# Fitting a nanobody to a NIPSNAP family protein

A phenylalanine juts from a helix of our target, a NIPSNAP family protein from Pseudomonadota. Nearby lie a cluster of arginines and a strand whose backbone is open to hydrogen bonding.

The target sequence: MILEERTYTLSTKFTLADYLEPYERIGLPVQRRILGNLVGGFTVEVGQLHSLVHLWGYDSFEERQRRRQELARAPEWVACLDIIRPMIATMENRLLVPTAYSPPLSPSGRA

The starting binder, a nanobody: QVQLVESGGGLVQPGRSLRLSCAASGYTFSTNFLAWYRQAPGKQRELVASIFNKRYIYYADSVKGRFTISRDNGKNTVYLQMNSLKPEDTAVYYCNVNDDGYWGQGTQVTVSS

Predicted complex (target, then binder):
Amino acid sequence: MILEERTYTLSTKFTLADYLEPYERIGLPVQRRILGNLVGGFTVEVGQLHSLVHLWGYDSFEERQRRRQELARAPEWVACLDIIRPMIATMENRLLVPTAYSPPLSPSGRA
Amino acid sequence: QVQLVESGGGLVQPGRSLRLSCAASGYTFSTNFLAWYRQAPGKQRELVASIFNKRYIYYADSVKGRFTISRDNGKNTVYLQMNSLKPEDTAVYYCNVNDDGYWGQGTQVTVSS
Repeated sequence: MILEERTYTLSTKFTLADYLEPYERIGLPVQRRILGNLVGGFTVEVGQLHSLVHLWGYDSFEERQRRRQELARAPEWVACLDIIRPMIATMENRLLVPTAYSPPLSPSGRA
Repeated sequence: QVQLVESGGGLVQPGRSLRLSCAASGYTFSTNFLAWYRQAPGKQRELVASIFNKRYIYYADSVKGRFTISRDNGKNTVYLQMNSLKPEDTAVYYCNVNDDGYWGQGTQVTVSS
């Protein structure tokens, strides 16, 4: 299991609401279907302001690549990117490996 | 302005090697996900290789054992070493940053006798 943390900081020309409205309406449904495991989504309240953080779980790095490639081809995602990509000033990624004490990372607790 | 510029493509015979480079300007590689994609005429663009670091590297099954991706953050460059080239490797190869982020203009690779 790996967890990908994606942090997007927006251009000062746009608000978080400018991003979240089209993202939630157009992009999020297709991302949930194709990527499969949204662990969490956040805005940054203190620290690197004007930023969004999404946490996605995958069984392996190879699975992440397969799912991201499928997502890149999805028309709804491409349409969403045409709207949101101009709002993004910087993008950063981390790959995290859960410790043994980490809570389950699957939303439904699949056994 | 962010630009990704690919180089190193060309026409080569089957079994030969090429090394592709992609240099960034206006953007500095750090904790970025870097990739090479390719698109043959009439086909969808496909992921060839991707790298986060030395521990997290992916290769498509069609290129495993023949291609090697590497990065040099000091030179702001990502590389694709392509060995044992086959006619089916013929495509335009594109550099990519952060999946949804930036794309290069592409470099043509043609493998033909």

All structures and outcomes here are a structural model's predictions, plausible but untested by experiment. Numbering runs sequentially along each chain rather than by an antibody scheme.

At the start, the binder's CDR1 loop meets the target strand at Met91 and Asn93, CDR2 lies against target Phe61 and Leu95, and CDR3 reaches the arginines. Each mutant is made from and compared with the reference, the best design so far.

## 1. Ser50Tyr and Tyr58Ala

Problem: What happens when Ser50Tyr and Tyr58Ala move an aromatic ring within CDR2?

Solution: Predicted affinity falls. Binder Ser50 hydrogen-bonds to target Gln65, and binder Tyr58 covers target Phe61, Glu62 and Gln65. The new Tyr50 rests on Phe61 and Gln65 without that bond, while Ala58 makes no lasting contact. The relocated ring apparently cannot repay the combined losses.

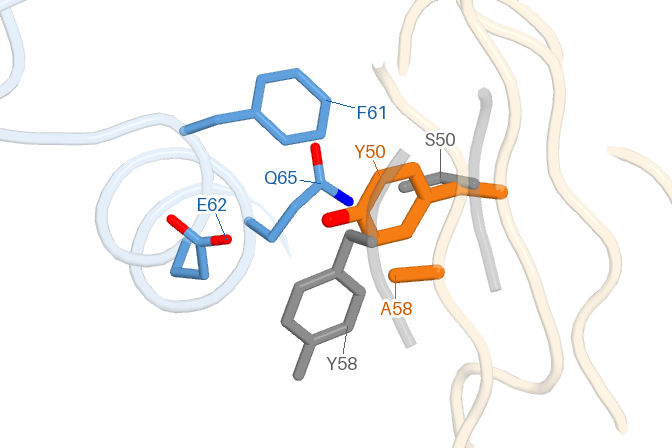
Ser50Tyr and Tyr58Ala, old side chains gray and new ones orange, with target Phe61, Glu62 and Gln65 in blue. Only one of the repeated predictions is pictured each time, with dashes for its possible hydrogen bonds; the text counts only contacts that most of the models share.

## 2. Ile57Thr and Asp99Gly

Problem: How does Ile57Thr in CDR2 fare alongside Asp99Gly in CDR3?

Solution: The mutant comes out far behind in the prediction, with no reliable placement on the target. In the reference, binder Ile57 only grazes target Phe61, whereas Asp99 forms salt bridges with target Arg6, Arg64 and Arg68. The lost charge is the likelier cause, though the pair cannot prove it.

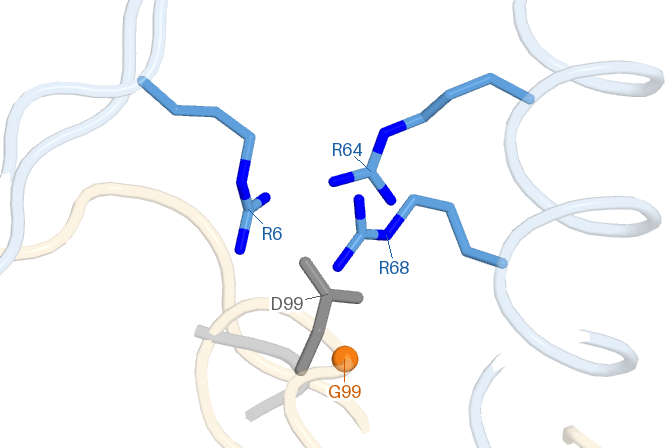
Asp99Gly beside target Arg6, Arg64 and Arg68.

## 3. Phe52Leu and Asp99Thr

Problem: What about Phe52Leu in CDR2 with Asp99Thr in CDR3?

Solution: Predicted affinity falls sharply, and the model settles on no convincing complex. Leucine lacks the ring that binder Phe52 lays against target Asn93 and Leu95, and threonine, though polar, cannot form salt bridges. Either could contribute.

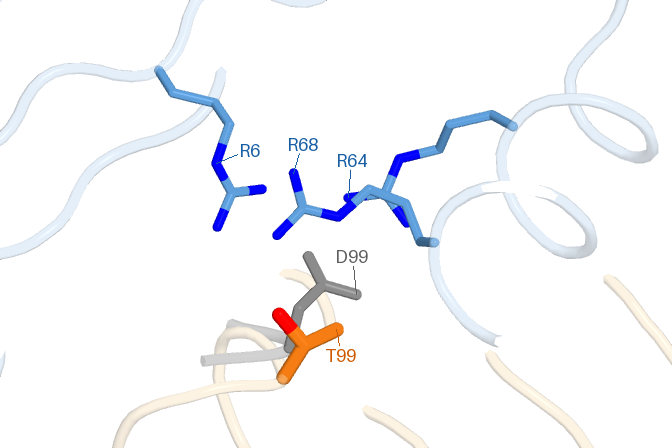
Asp99Thr, laid onto the reference's pose, with target Arg6, Arg64 and Arg68.

## 4. Tyr56Arg

Problem: What does Tyr56Arg, a new positive charge in CDR2, do?

Solution: It lowers predicted affinity. Arginine touches target Phe61 and Leu95 just as tyrosine does, so the partners alone do not explain the loss. A flat ring probably suits this hydrophobic patch better than a flexible, charged chain.

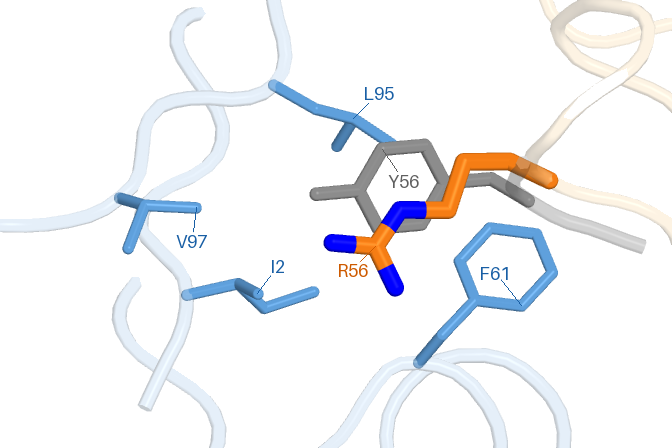
Tyr56Arg among target Ile2, Phe61, Leu95 and Val97.

## 5. Thr31Asp and Asp99Gly

Problem: Thr31Asp adds an acid to CDR1 while Asp99Gly removes one from CDR3. What is the balance?

Solution: A large fall in predicted affinity, with no trustworthy binding geometry. In the reference, binder Thr31 bonds backbone to backbone with target Asn93. Preserving net charge is not enough, presumably because an acid there cannot serve the arginines.

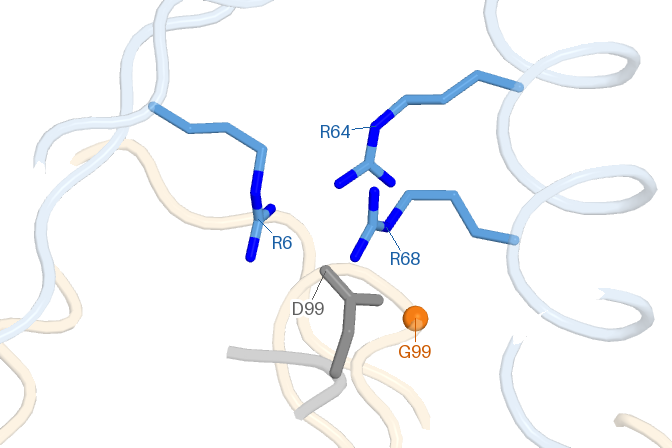
Asp99Gly facing target Arg6, Arg64 and Arg68.

## 6. Tyr58Trp and Tyr102Trp

Problem: What follows from larger rings, Tyr58Trp in CDR2 and Tyr102Trp in CDR3?

Solution: Predicted affinity rises, and both mutations enter the reference. Binder Trp58 keeps tyrosine's contact with target Gln65, exchanges Phe61 for Gln69, and hydrogen-bonds to Glu62. Where binder Tyr102 merely brushes target Ala89, Trp102 spreads over Ala89, Thr90 and Met91. Broader coverage plausibly helps, but the credit cannot be divided.

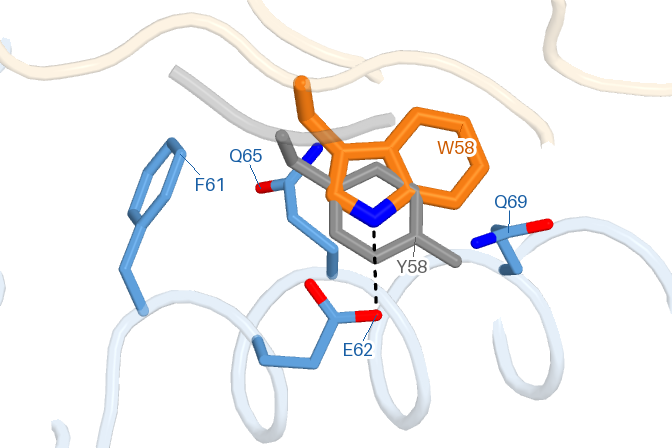
Tyr58Trp with target Phe61, Glu62, Gln65 and Gln69.

## 7. Asp99Gly and Trp102Tyr

Problem: How does CDR3 respond to Asp99Gly combined with the reversal Trp102Tyr?

Solution: This mutant lands far behind in the prediction, and its position on the target is uncertain. It surrenders both the acid facing the arginines and the broad ring over the strand, so neither mutation takes the blame alone.

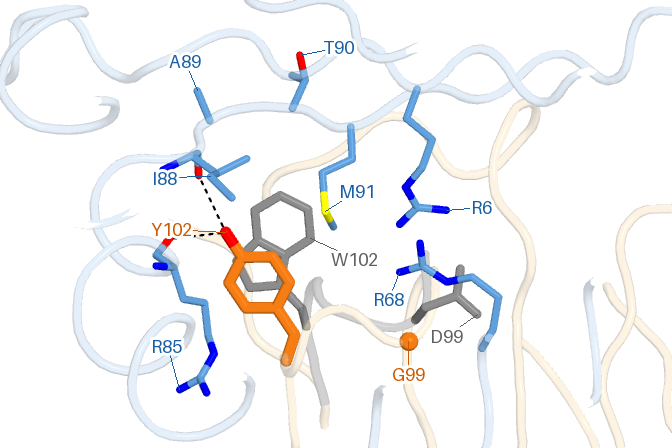
Trp102Tyr and Asp99Gly near target Arg6, Arg68, Arg85 and Ile88 through Met91.

## 8. Phe33Tyr and Trp58Lys

Problem: Where do Phe33Tyr in CDR1 and Trp58Lys in CDR2 take us?

Solution: Predicted affinity drops steeply, leaving no dependable complex to inspect. Binder Phe33 sits among target Phe61, Arg64, Asn93 and Leu95, where an added hydroxyl may not fit. Lysine could in principle pair with target Glu62, but lacks tryptophan's broad face. Both explanations remain open.

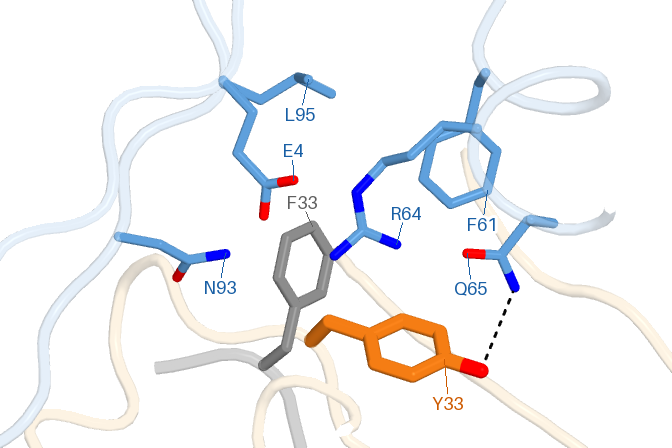
Phe33Tyr amid target Phe61, Arg64, Asn93 and Leu95.

## 9. Asp99Ala

Problem: What does Asp99Ala do to CDR3 on its own?

Solution: Predicted affinity falls, though not drastically. The salt bridges vanish, and alanine only skims target Arg68. This isolates the position: aspartate's attraction to the arginines seems to outweigh repulsion from nearby target Glu4.

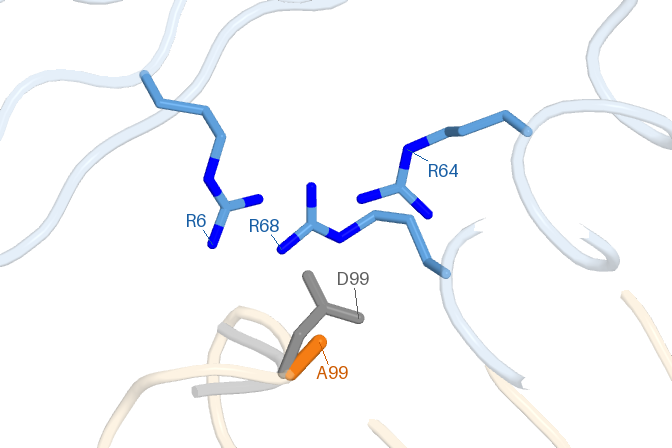
Asp99Ala with target Arg6, Arg64 and Arg68.

## 10. Phe52Ile

Problem: Phe52Ile trades a CDR2 ring for a branched chain. With what result?

Solution: The mutant comes out behind in the prediction. Packing shifts from target Asn93 to Phe61 and Leu95, and binder Thr31 and Asn32 lose their hydrogen bonds to the target strand. The ring may help keep CDR1 seated.

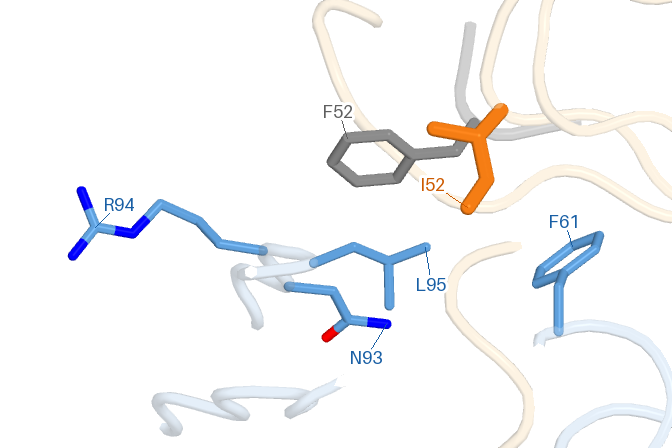
Phe52Ile beside target Phe61, Asn93, Arg94 and Leu95.

## 11. Asn32Gln

Problem: Does Asn32Gln, one extra methylene in CDR1, matter?

Solution: Predicted affinity rises, and Gln32 joins the reference. Both amides hydrogen-bond to the backbone of target Met91. Elsewhere, binder Trp58 gains contact with target Phe61, while binder Thr31 and Ser50 each give up a hydrogen bond. Longer reach may ease the fit, but the contacts offer no clear explanation.

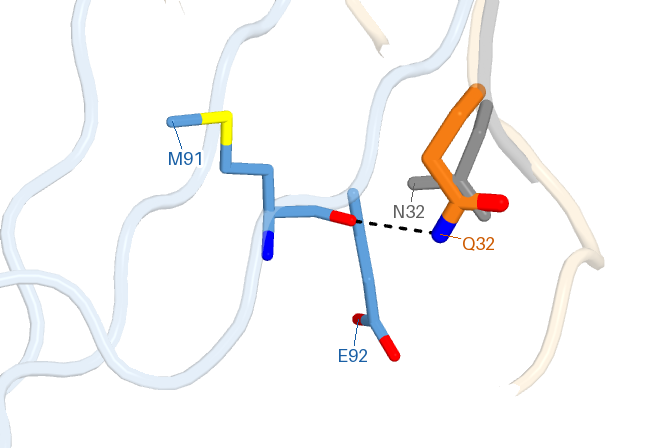
Asn32Gln next to target Met91 and Glu92.

## 12. Asp99Pro

Problem: What if Asp99Pro stiffens CDR3?

Solution: Predicted affinity plunges, and the binder cannot be placed reliably. The reference's salt bridges from this position to target Arg6 and Arg64 become impossible. Since alanine also removes the charge yet costs less, proline probably distorts the loop too.

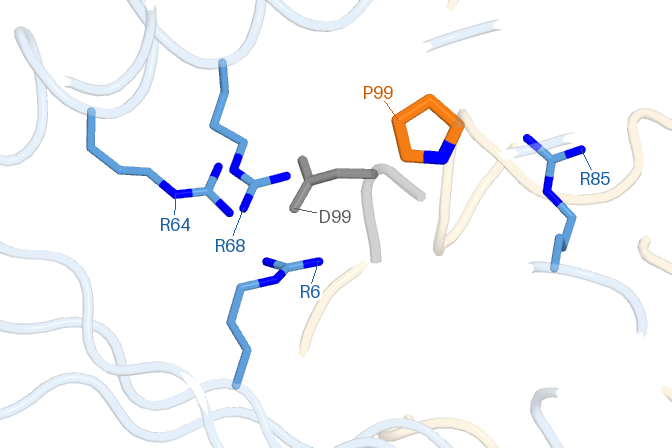
Asp99Pro, laid onto the reference's pose, with target Arg6, Arg64, Arg68 and Arg85.

## 13. Tyr56Asn and Trp58His

Problem: How does CDR2 manage with smaller polar residues, Tyr56Asn and Trp58His?

Solution: The pair finishes far behind in the prediction. Binder Asn56 retains target Phe61 but loses Leu95. Binder His58 keeps the bond to target Glu62 and contact with Gln65, but loses Phe61 and Gln69. Hydrogen bonding apparently cannot replace the missing surface.

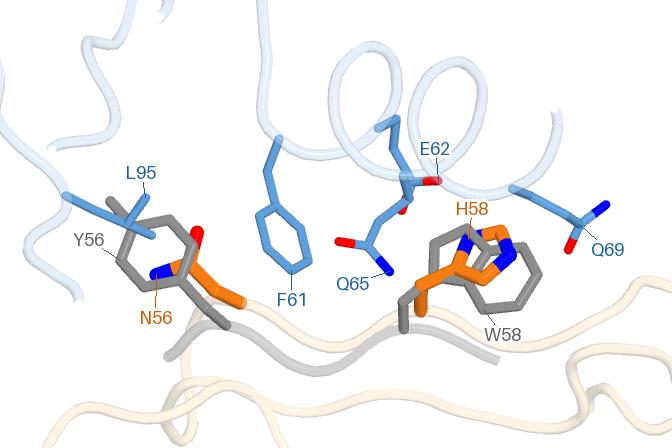
Trp58His and Tyr56Asn with target Phe61, Glu62, Gln65, Gln69 and Leu95.

## 14. Trp58Phe

Problem: And Trp58Phe alone, one CDR2 aromatic for another?

Solution: Predicted affinity falls. Phenylalanine reaches only target Gln65, losing Phe61, Gln69 and the hydrogen bond to Glu62. Tryptophan's size and its ring NH probably both count.

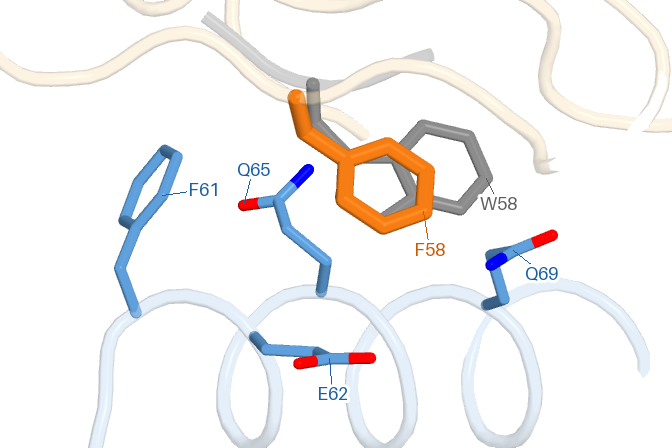
Trp58Phe against target Phe61, Glu62, Gln65 and Gln69.

## 15. Phe33Ile

Problem: Phe33Ile trades a CDR1 ring for a branched chain. Which way does it go?

Solution: It comes out ahead in the prediction and becomes the reference. Isoleucine keeps target Phe61 but releases Arg64 and Leu95. Binder Phe52 now reaches Phe61, and binder Ser50 regains its bond to target Gln65, although some other hydrogen bonds go. A smaller residue may let its neighbours settle closer.

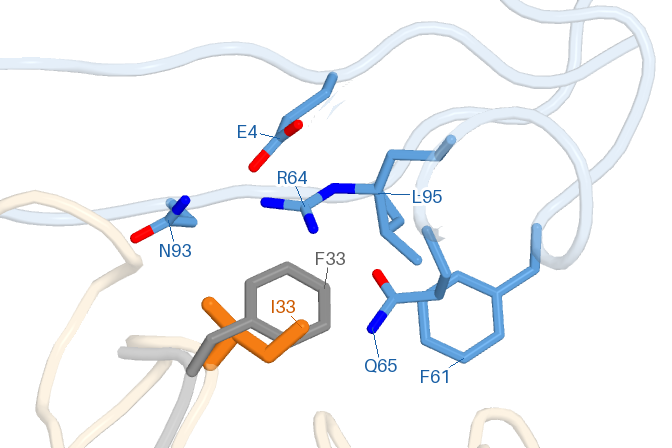
Phe33Ile amid target Phe61, Arg64, Gln65 and Leu95.

## 16. Phe52Gln

Problem: What does an amide bring to CDR2 through Phe52Gln?

Solution: Lower predicted affinity. Binder Phe52 now contacts target Phe61, Arg64, Asn93 and Leu95. Glutamine hydrogen-bonds to Asn93 but packs only against Leu95, and binder Asn98 loses its own bond to Asn93. As with isoleucine, the ring seems hard to replace.

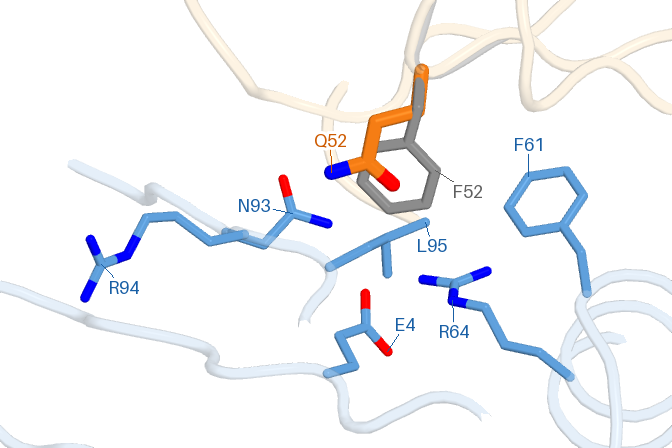
Phe52Gln with target Phe61, Arg64, Asn93 and Leu95.

## 17. Ile57Ser

Problem: What is the effect of Ile57Ser in CDR2?

Solution: Predicted affinity holds about level, and the reference keeps Ile57. Either residue scarcely reaches target Phe61, suggesting that this side chain contributes little.

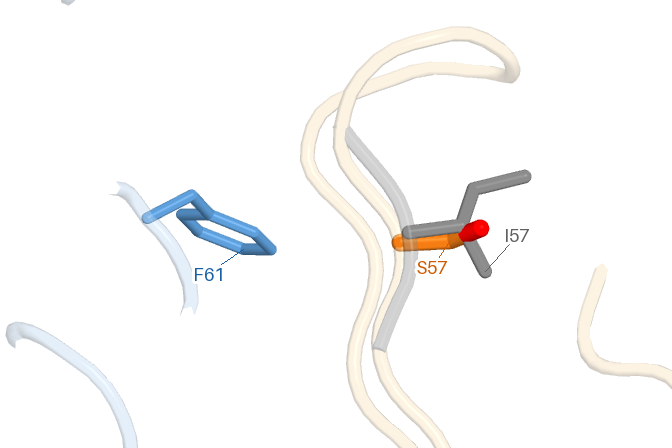
Ile57Ser near target Phe61.

## 18. Thr31Val

Problem: Thr31Val swaps a CDR1 hydroxyl for a methyl. What happens?

Solution: The mutant trails in the prediction. Binder Thr31 hydrogen-bonds to target Glu92 and the backbone of Asn93. Valine makes a backbone bond to Asn93 but can only lean on Glu92, so the missing hydroxyl is the likely cost.

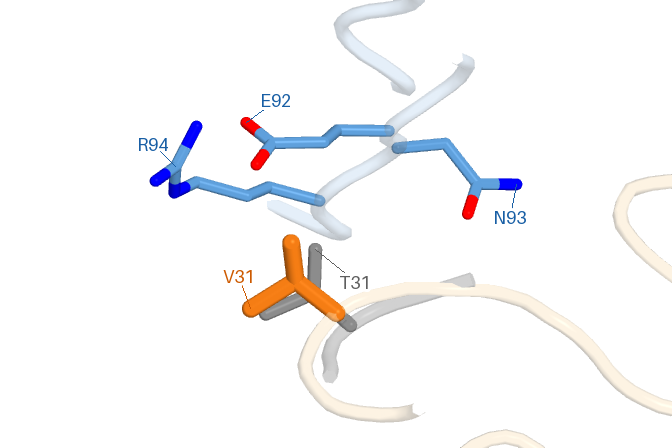
Thr31Val alongside target Glu92, Asn93 and Arg94.

## What this target wants

The best design is mutant 15, carrying Asn32Gln, Phe33Ile, Tyr58Trp and Tyr102Trp. Its predicted affinity is far above the starting binder's, and its interface is modelled with confidence.

Its sequence: QVQLVESGGGLVQPGRSLRLSCAASGYTFSTQILAWYRQAPGKQRELVASIFNKRYIWYADSVKGRFTISRDNGKNTVYLQMNSLKPEDTAVYYCNVNDDGWWGQGTQVTVSS

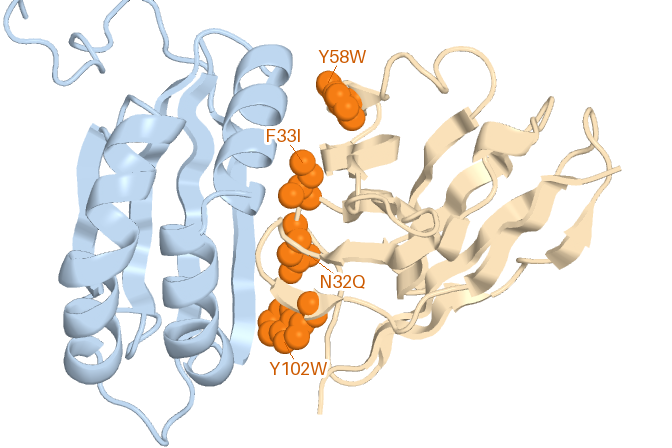
The final complex, target pale blue and binder pale orange, with side chains that differ from the start as orange spheres.

At the target's arginine cluster, the predictions favor acids. Binder Asp99 pairs with target Arg6 and Arg64, and every mutant replacing it falls behind, proline far more than alanine. Binder Asp100 pairs with target Arg6 and Arg68, though no mutation tests it.

Around target Phe61 and Leu95, they favor binder aromatics: Phe52, Tyr56 and Trp58, which also bonds to target Glu62. Bigger is not always preferred, since binder position 33 does better with isoleucine than phenylalanine. Position 57 appears tolerant.

Along the target strand, they favor hydrogen-bonding side chains, binder Thr31 and Gln32. Binder Trp102 covers target Ala89 through Met91, though its benefit is never isolated.

The predictions argue against removing the acid at binder position 99, shrinking or replacing the CDR2 rings, and stripping the hydroxyl from position 31.